Interviewer: What is the target?

Designer: It is a Sphingomonadaceae protein containing a Tle cognate immunity protein 4 C-terminal domain. The site spans a helix and neighboring strands and loops, mixing hydrophobic side chains with arginines.

Interviewer: The target sequence is: MVHVASGLRFPTEFAGFTRMRERAFDPGGEYIAVGYDRPLGTGSDRIVVRIAVVHIEDMSAHDHYEIMRQSTMSHFSAPTLLSQGPTKIPNQRRLDAYRGTFTGARDNQPWLFSLTTVNYGYWSGRMTAAYPENQAAEAQKQLGTLLAAIRLQQPKPPKR

The starting 64-residue minibinder is: MSERELIKILIDMLRSIFKLSGKSEERYEEQSDIVIEVVRKGEENGEDDDDVLDEVFYLMIQYR

The two are predicted to dock like this:
């Protein structure tokens, strides 16, 4: 899949992840979301990722993060903030980005999850990632691969 | 999650958007009714909770 408005690519297979779904929330393609997942281990455990790309002007990455933080945490029972703050995107270190990390319960086990927001100017990005805590080492390795591949893409501002 | 829980989460999201934009209480009440309607329609249609959240987020950002 190619997000025509931004030029971003969301292939069916991406850094070992499979695209499970995609949706546009407007006719003009100014707000899309894409879901990726990947198996962990031999059971049914998965890393779950959702990426959204949206045209938001006049909104910092921190404000975007604060708007979405409670809804992100609400997907888990007894969610606990582990850390939050401004963050750097490799090879795009001047970008306005914000990230929080959390733990909470889901499916009767502990999970780790994160919310990252990025202000690209015309476009804003949001990514959530979640996985069972008892598989964190493997999940973090596989997410690192995905994040490195996404980092190589930049959304294009619209042509005038 | 339950309809009531989703509405509560989205109303809190709406408060955050209005706090950041400085919009009036009158507009907040109007947007709150829209949130409830979007959630009820999403439940009737079997929409995923994440999609309902994104629908509401987009609507509220557009009219902030």
């Amino acid at each position: 899949m190619v997000h025509v408005a931004s030029g971003l690519r969301f292939p069916t297979e991406f850094a070992g992840f499979t695209r499970m779904r995609e949706r546009a929330f407007d006719p003009g393609g100014e707000y899309i979301a894409v879901g990726y997942d990947r198996p962990l281990g031999t059971g049914s455990d998965r890393i779950v990722v959702r990426i959204a790309v949206v045209h938001i002007e006049d909104m910092s990455a921190h404000d975007h993060y604060e708007i979405m933080r409670q809804s992100t945490m609400s997907h888990f029972s007894a969610p606990t903030l582990l850390s939050q703050g401004p963050t750097k995107i490799p090879n795009q270190r001047r970008l306005d980005a914000y990230r929080g990390t959390f733990t909470g319960a889901r499916d009767n086990q502990p999970w780790l999850f994160s919310l990252t927001t990025v202000n690209y100017g015309y476009w804003s990005g949001r990514m959530t990632a979640a996985y069972p805590e008892n598989q964190a080492a493997e999940a973090q390795k596989q997410l690192g691969t995905l994040l490195a591949a996404i980092r190589l893409q930049q959304p294009k501002p619209p042509k005038r | 999650m339950s309809e009531r829980e989703l509405i509560k989460i989205l109303i809190d999201m709406l408060r955050s958007i209005f706090k950041l934009s400085g919009k009036s209480e009158e507009r907040y009440e109007e947007q709150s009714d829209i949130v409830i309607e979007v959630v009820r329609k999403g439940e009737e249609n079997g929409e995923d909770d994440d999609d309902v959240l994104d629908e509401v987020f987009y609507l509220m950002i557009q009219y902030r």

How should we read the comparisons?

Designer: Both the structures and the shifts in binding are computed, not measured. Each variant is compared with the template, the best design so far. Edited residues are the binder's, and their contact partners are the target's.

Interviewer: Take D50→I/D54→Y/E55→S/R64→L. In helix 3, D50 touches R50 and H75, D54 pairs with R50 and R126, and E55 with R23. Loop residue R64 hydrogen-bonds to the target's E57 backbone.

Designer: Predicted binding is reduced. Y54 packs broadly, but those salt bridges and the R64 bond vanish. Losing acids beside arginines probably costs, though no edit is isolated.

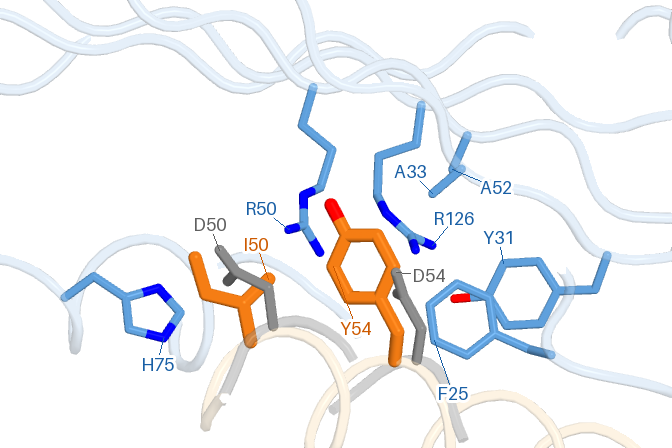
D54→Y and D50→I near target Y31, R50, H75 and R126, with old side chains gray, new ones orange and target residues blue. Only one of the repeated predictions is pictured each time, with dashes for its possible hydrogen bonds; the text goes by what most predictions agree on, which may be fewer bonds.

Interviewer: What about M13→I, in helix 1? The methionine rests on I67.

Designer: This also reduces predicted binding. Isoleucine only grazes I67, M68 and S71, perhaps for lack of reach.

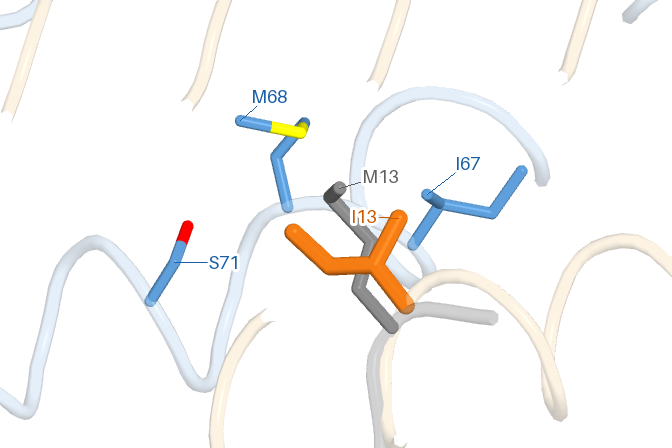
M13→I near target I67, M68 and S71.

Interviewer: And S16→A/D50→R/F57→L/Y58→S? S16 touches I67 and D50 bonds to H75. In helix 3, F57 nestles among Y31, I56, H64, I67 and M68, while Y58 meets D26, Y31 and V54.

Designer: Predicted binding is reduced. L57 keeps only Y31, A16 skims I67, and the new arginine nears the like-charged R106. S58 bonds to the F25 backbone, but lost packing and repulsion may outweigh that.

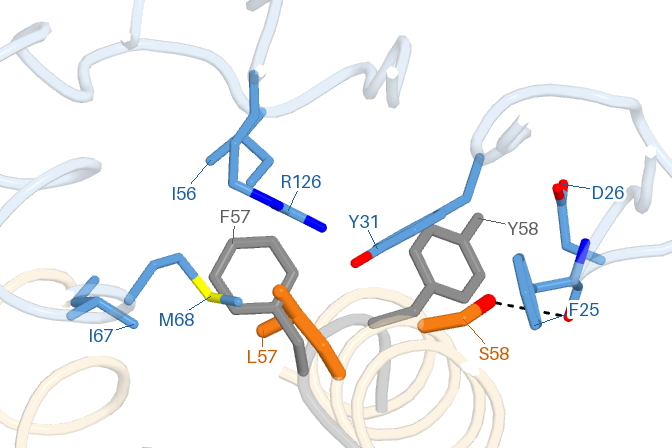
F57→L and Y58→S near target F25, Y31, I56 and I67.

Interviewer: Consider I17→M/L53→H/E55→Q/Y58→N. I17 touches I67, L53 touches S71, E55 pairs with R23, and Y58 lies against Y31.

Designer: Predicted binding is essentially unchanged. M17 keeps I67, H53 hydrogen-bonds to S71, and N58 to the F25 backbone. These bonds may offset the lost salt bridge.

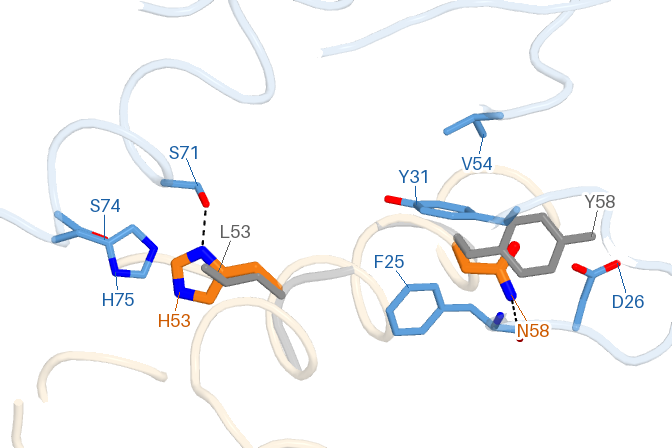
Y58→N and L53→H near target F25, Y31 and S71.

Interviewer: What does F57→L do alone, at that pocket between Y31 and the target's helix?

Designer: It reduces predicted binding. Leucine retains Y31 but loses I56, H64, I67 and M68, suggesting it cannot span the pocket.

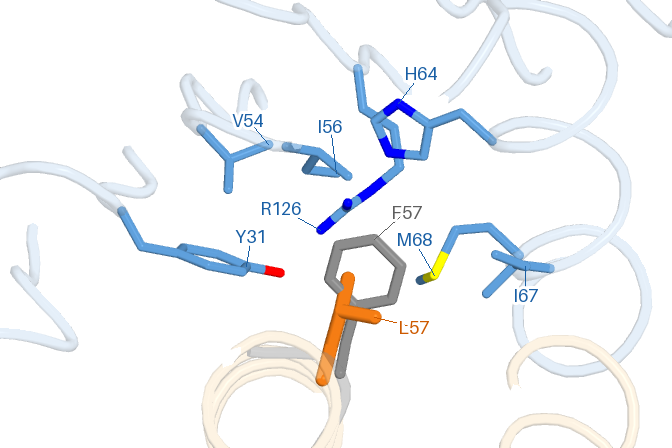
F57→L near target Y31, I56, H64, I67 and M68.

Interviewer: And D50→S? The aspartate packs against R50 and bonds to H75.

Designer: Predicted binding stays level. Serine keeps R50 and lets go of H75, so that bond seems dispensable.

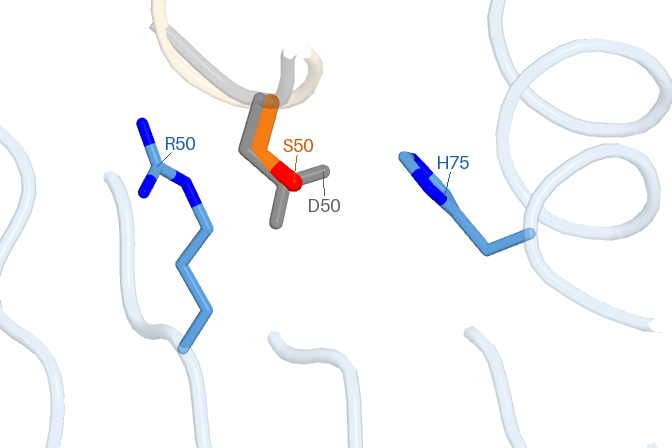
D50→S near target R50 and H75.

Interviewer: In helix 1, L20 lies on D63 and I67. How does L20→Y fare?

Designer: It leaves predicted binding about the same. Tyrosine keeps both and reaches M59, so there is apparently room for bulk but little reward.

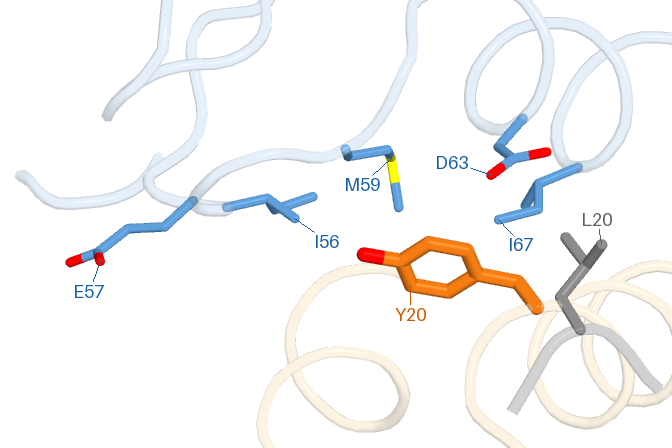
L20→Y near target M59, D63 and I67.

Interviewer: Loop residue D48 forms a salt bridge with R21. What happens with D48→L?

Designer: Predicted binding is greatly reduced, and the binder cannot be placed reliably. A hydrophobic side chain may suit this charged loop poorly, but that is uncertain.

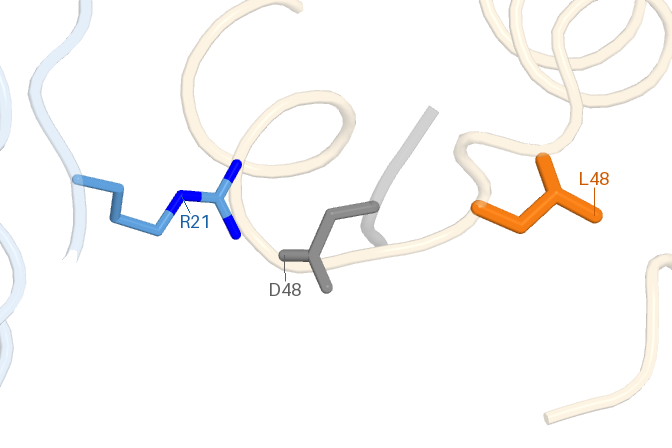
D48→L, overlaid on the earlier design's pose, near target R21.

Interviewer: What about Y58→K, where tyrosine touches D26, Y31 and V54?

Designer: Predicted binding is improved, and this becomes the template. Lysine bonds to the F25 backbone and packs against F25 and Y31, although the binder's E55 loses R23. Serine and asparagine make that bond too, so lysine's advantage may involve its long chain or charge.

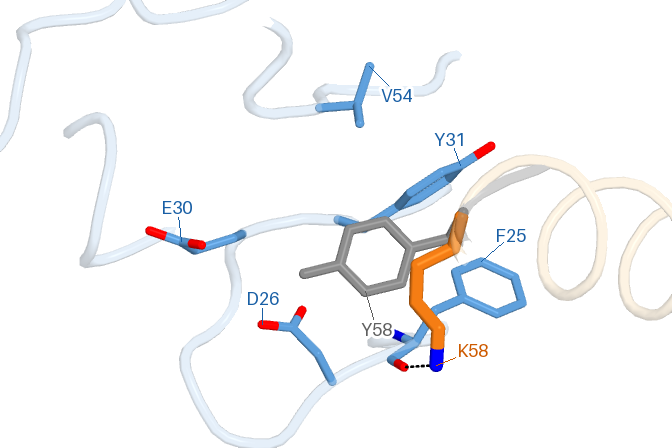
Y58→K near target F25, D26, Y31 and V54.

Interviewer: L10, in helix 1, has no lasting target contact. What does L10→A do?

Designer: It improves predicted binding and is carried forward. Alanine makes no lasting contact either, while the binder's M13 gains M68 and its L53 loses M68 and S71. The helices may settle differently, but the contacts do not explain the gain.

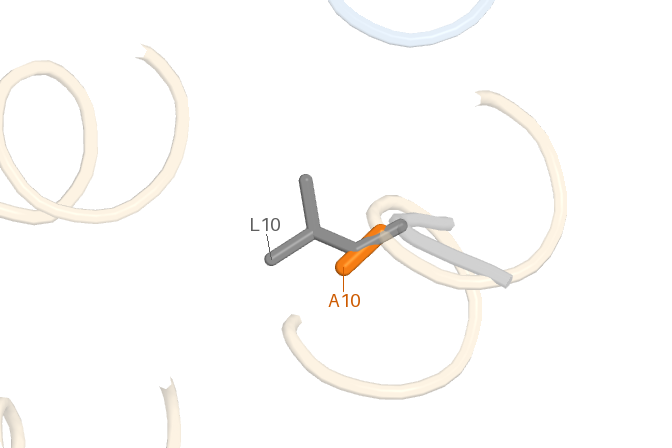
L10→A, with no target residue close enough to draw.

Interviewer: Take I9→P/L20→N/D51→N/F57→L. I9 touches S71 and S74, L20 touches D63 and I67, D51 pairs with R23 and R50, and F57 fills its pocket.

Designer: Predicted binding is reduced. P9 keeps its contacts, though proline tends to disturb helices. N20 loses I67, N51 trades salt bridges for a hydrogen bond to R50, and L57 holds only Y31 and M68. Any could contribute.

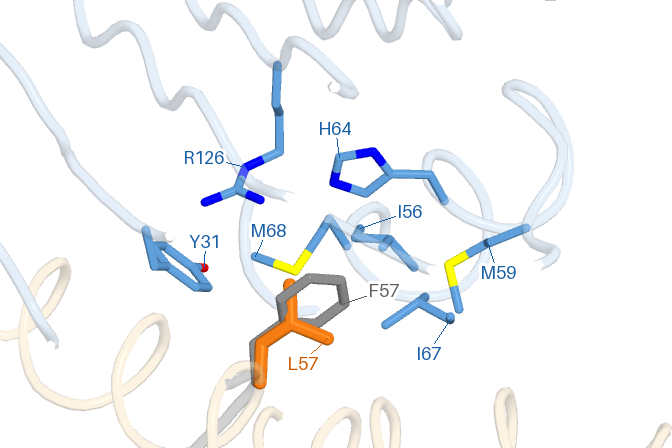
F57→L near target Y31, I56, I67 and M68.

Interviewer: And M13→V/S16→Q/I17→V/Q31→L? M13 now touches M68, S16 and I17 touch I67, and the binder's Q31, in helix 2, has no steady partner.

Designer: Together they improve predicted binding, giving a new template. Q16 and V17 keep I67, V13 only brushes the target, and L31 stays clear. The binder's D12 gains Q70, while its R64 loses the backbone bond. No edit can take the credit, and V13 may simply be tolerated.

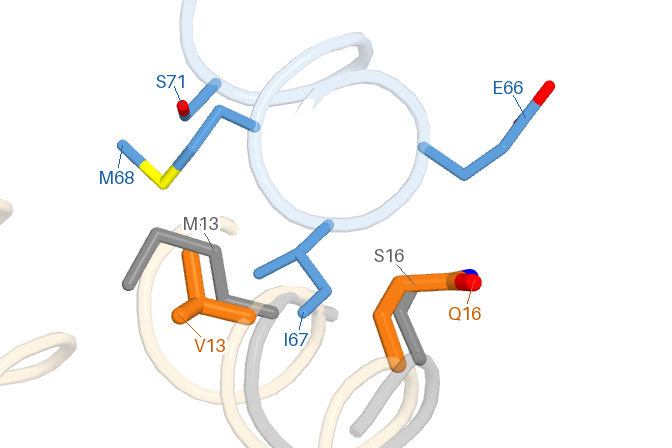
M13→V and S16→Q near target E66, I67, M68 and S71.

Interviewer: Consider Q16→E/L20→I/D48→E/D54→E. Q16 and L20 touch I67, D48 rests on R21, and D54 binds Y31, R50 and R126.

Designer: Predicted binding is practically unchanged, so the template stays. E54 preserves the bonds and salt bridges, I20 and E48 keep their partners, and E16 approaches the like-charged E66. Largely conserved chemistry probably explains it.

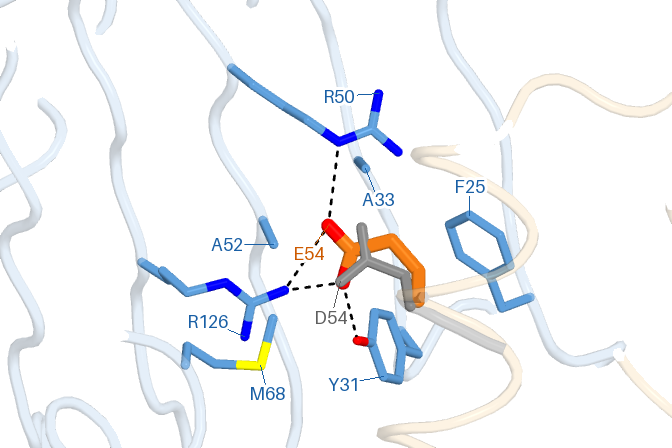
D54→E near target F25, Y31, R50 and R126.

Interviewer: What about K19→R? This helix 1 lysine has no steady partner.

Designer: There is no real change in predicted binding. Arginine just grazes E66, probably too lightly to matter.

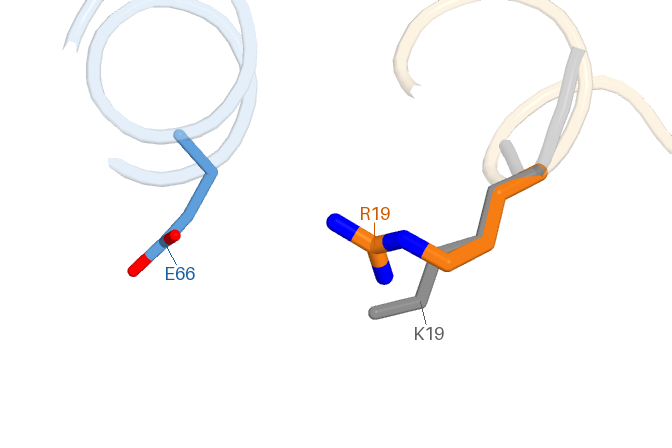
K19→R near target E66.

Interviewer: And D50→Y/D51→M/E55→V/K58→Q? D50 bonds to H75, D51 pairs with R21, R23 and R50, E55 skims F25, and K58 bonds to the F25 backbone.

Designer: Here predicted binding is sharply reduced. Y50 bonds to R106 and V55 packs on F25, but M51 forms no salt bridges and Q58 loses the backbone bond. Leaving the arginines without D51 is a likely cause, though not isolated.

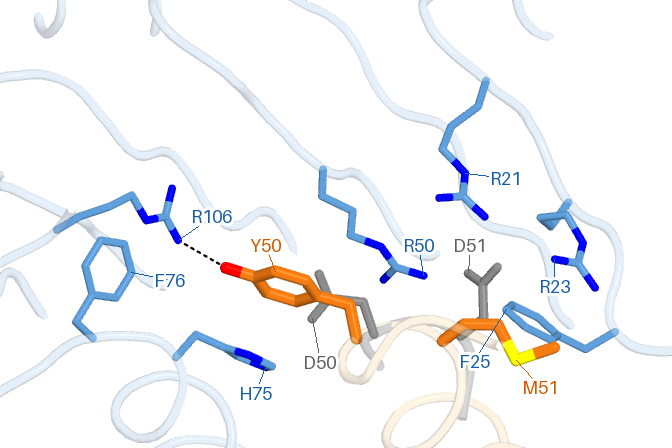
D51→M and D50→Y near target R21, R23, R50, H75 and R106.

Interviewer: How does D48→S fare, with the aspartate resting on R21?

Designer: Predicted binding holds steady, though serine hardly reaches R21. In this template the charge seems optional. The earlier leucine result may reflect hydrophobicity or loop shape instead.

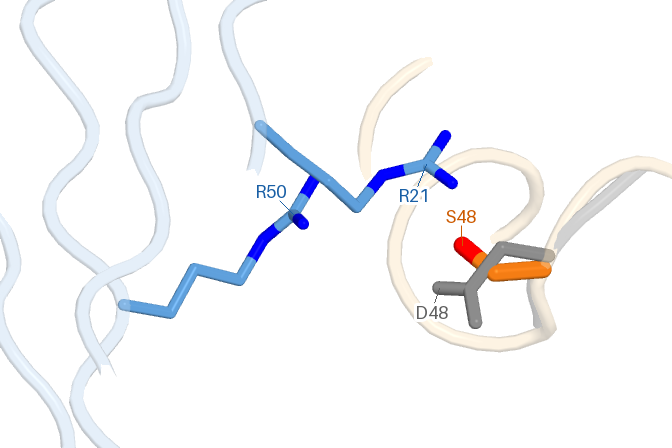
D48→S near target R21 and R50.

Interviewer: What about F57→E, replacing the ring among Y31, I56, H64, I67 and M68?

Designer: Predicted binding is roughly unchanged. Glutamate hydrogen-bonds to Y31 and H64, pairs with R126, and still touches I67 and M68. These polar bonds, unavailable to leucine, plausibly make up for the ring.

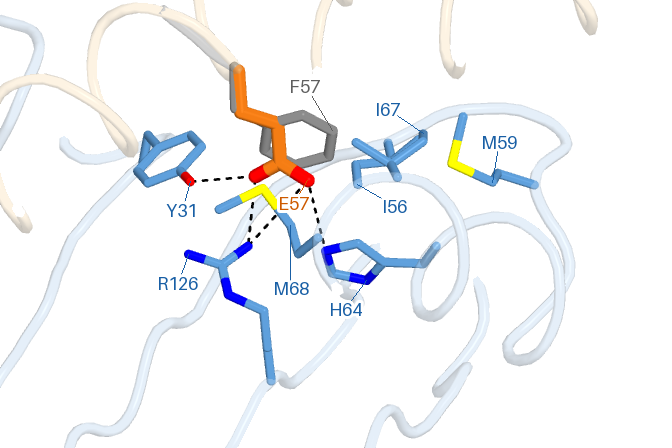
F57→E near target Y31, H64, I67, M68 and R126.

Interviewer: Which design is best overall?

Designer: The one carrying L10→A/M13→V/S16→Q/I17→V/Q31→L/Y58→K. Its predicted binding is greatly improved over the start, with a confidently modelled interface.

Its sequence is: MSERELIKIAIDVLRQVFKLSGKSEERYEELSDIVIEVVRKGEENGEDDDDVLDEVFKLMIQYR

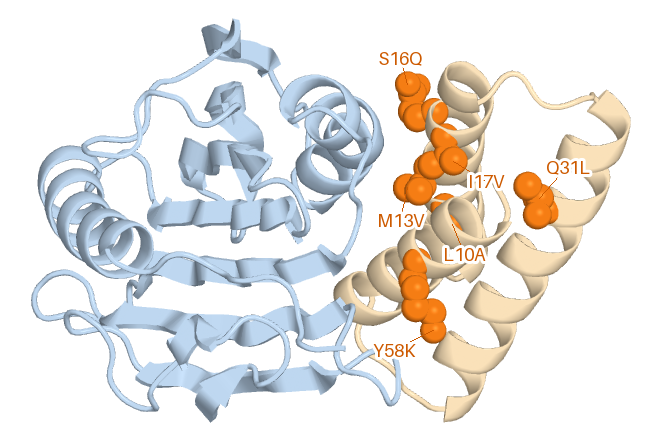
The final complex, with the target pale blue, the binder pale orange and side chains differing from the start as orange spheres.

Interviewer: What does this target want from a binder?

Designer: The predictions favor acids at binder positions 51 and 54, facing the target's R21, R23, R50 and R126, although that evidence comes from combined edits. Position 57 suits phenylalanine to fill the pocket, or glutamate to bond with its polar groups. Lysine is favored at 58, against the target's F25 and Y31.

In helix 1, the binder's Q16, V17 and L20 cover the target's I67, and alanine is preferred to leucine at 10. Binder positions 48 and 50 each accept serine. The predictions argue against leucine at 48 or 57, isoleucine at 13, and trading the central acids for hydrophobic side chains.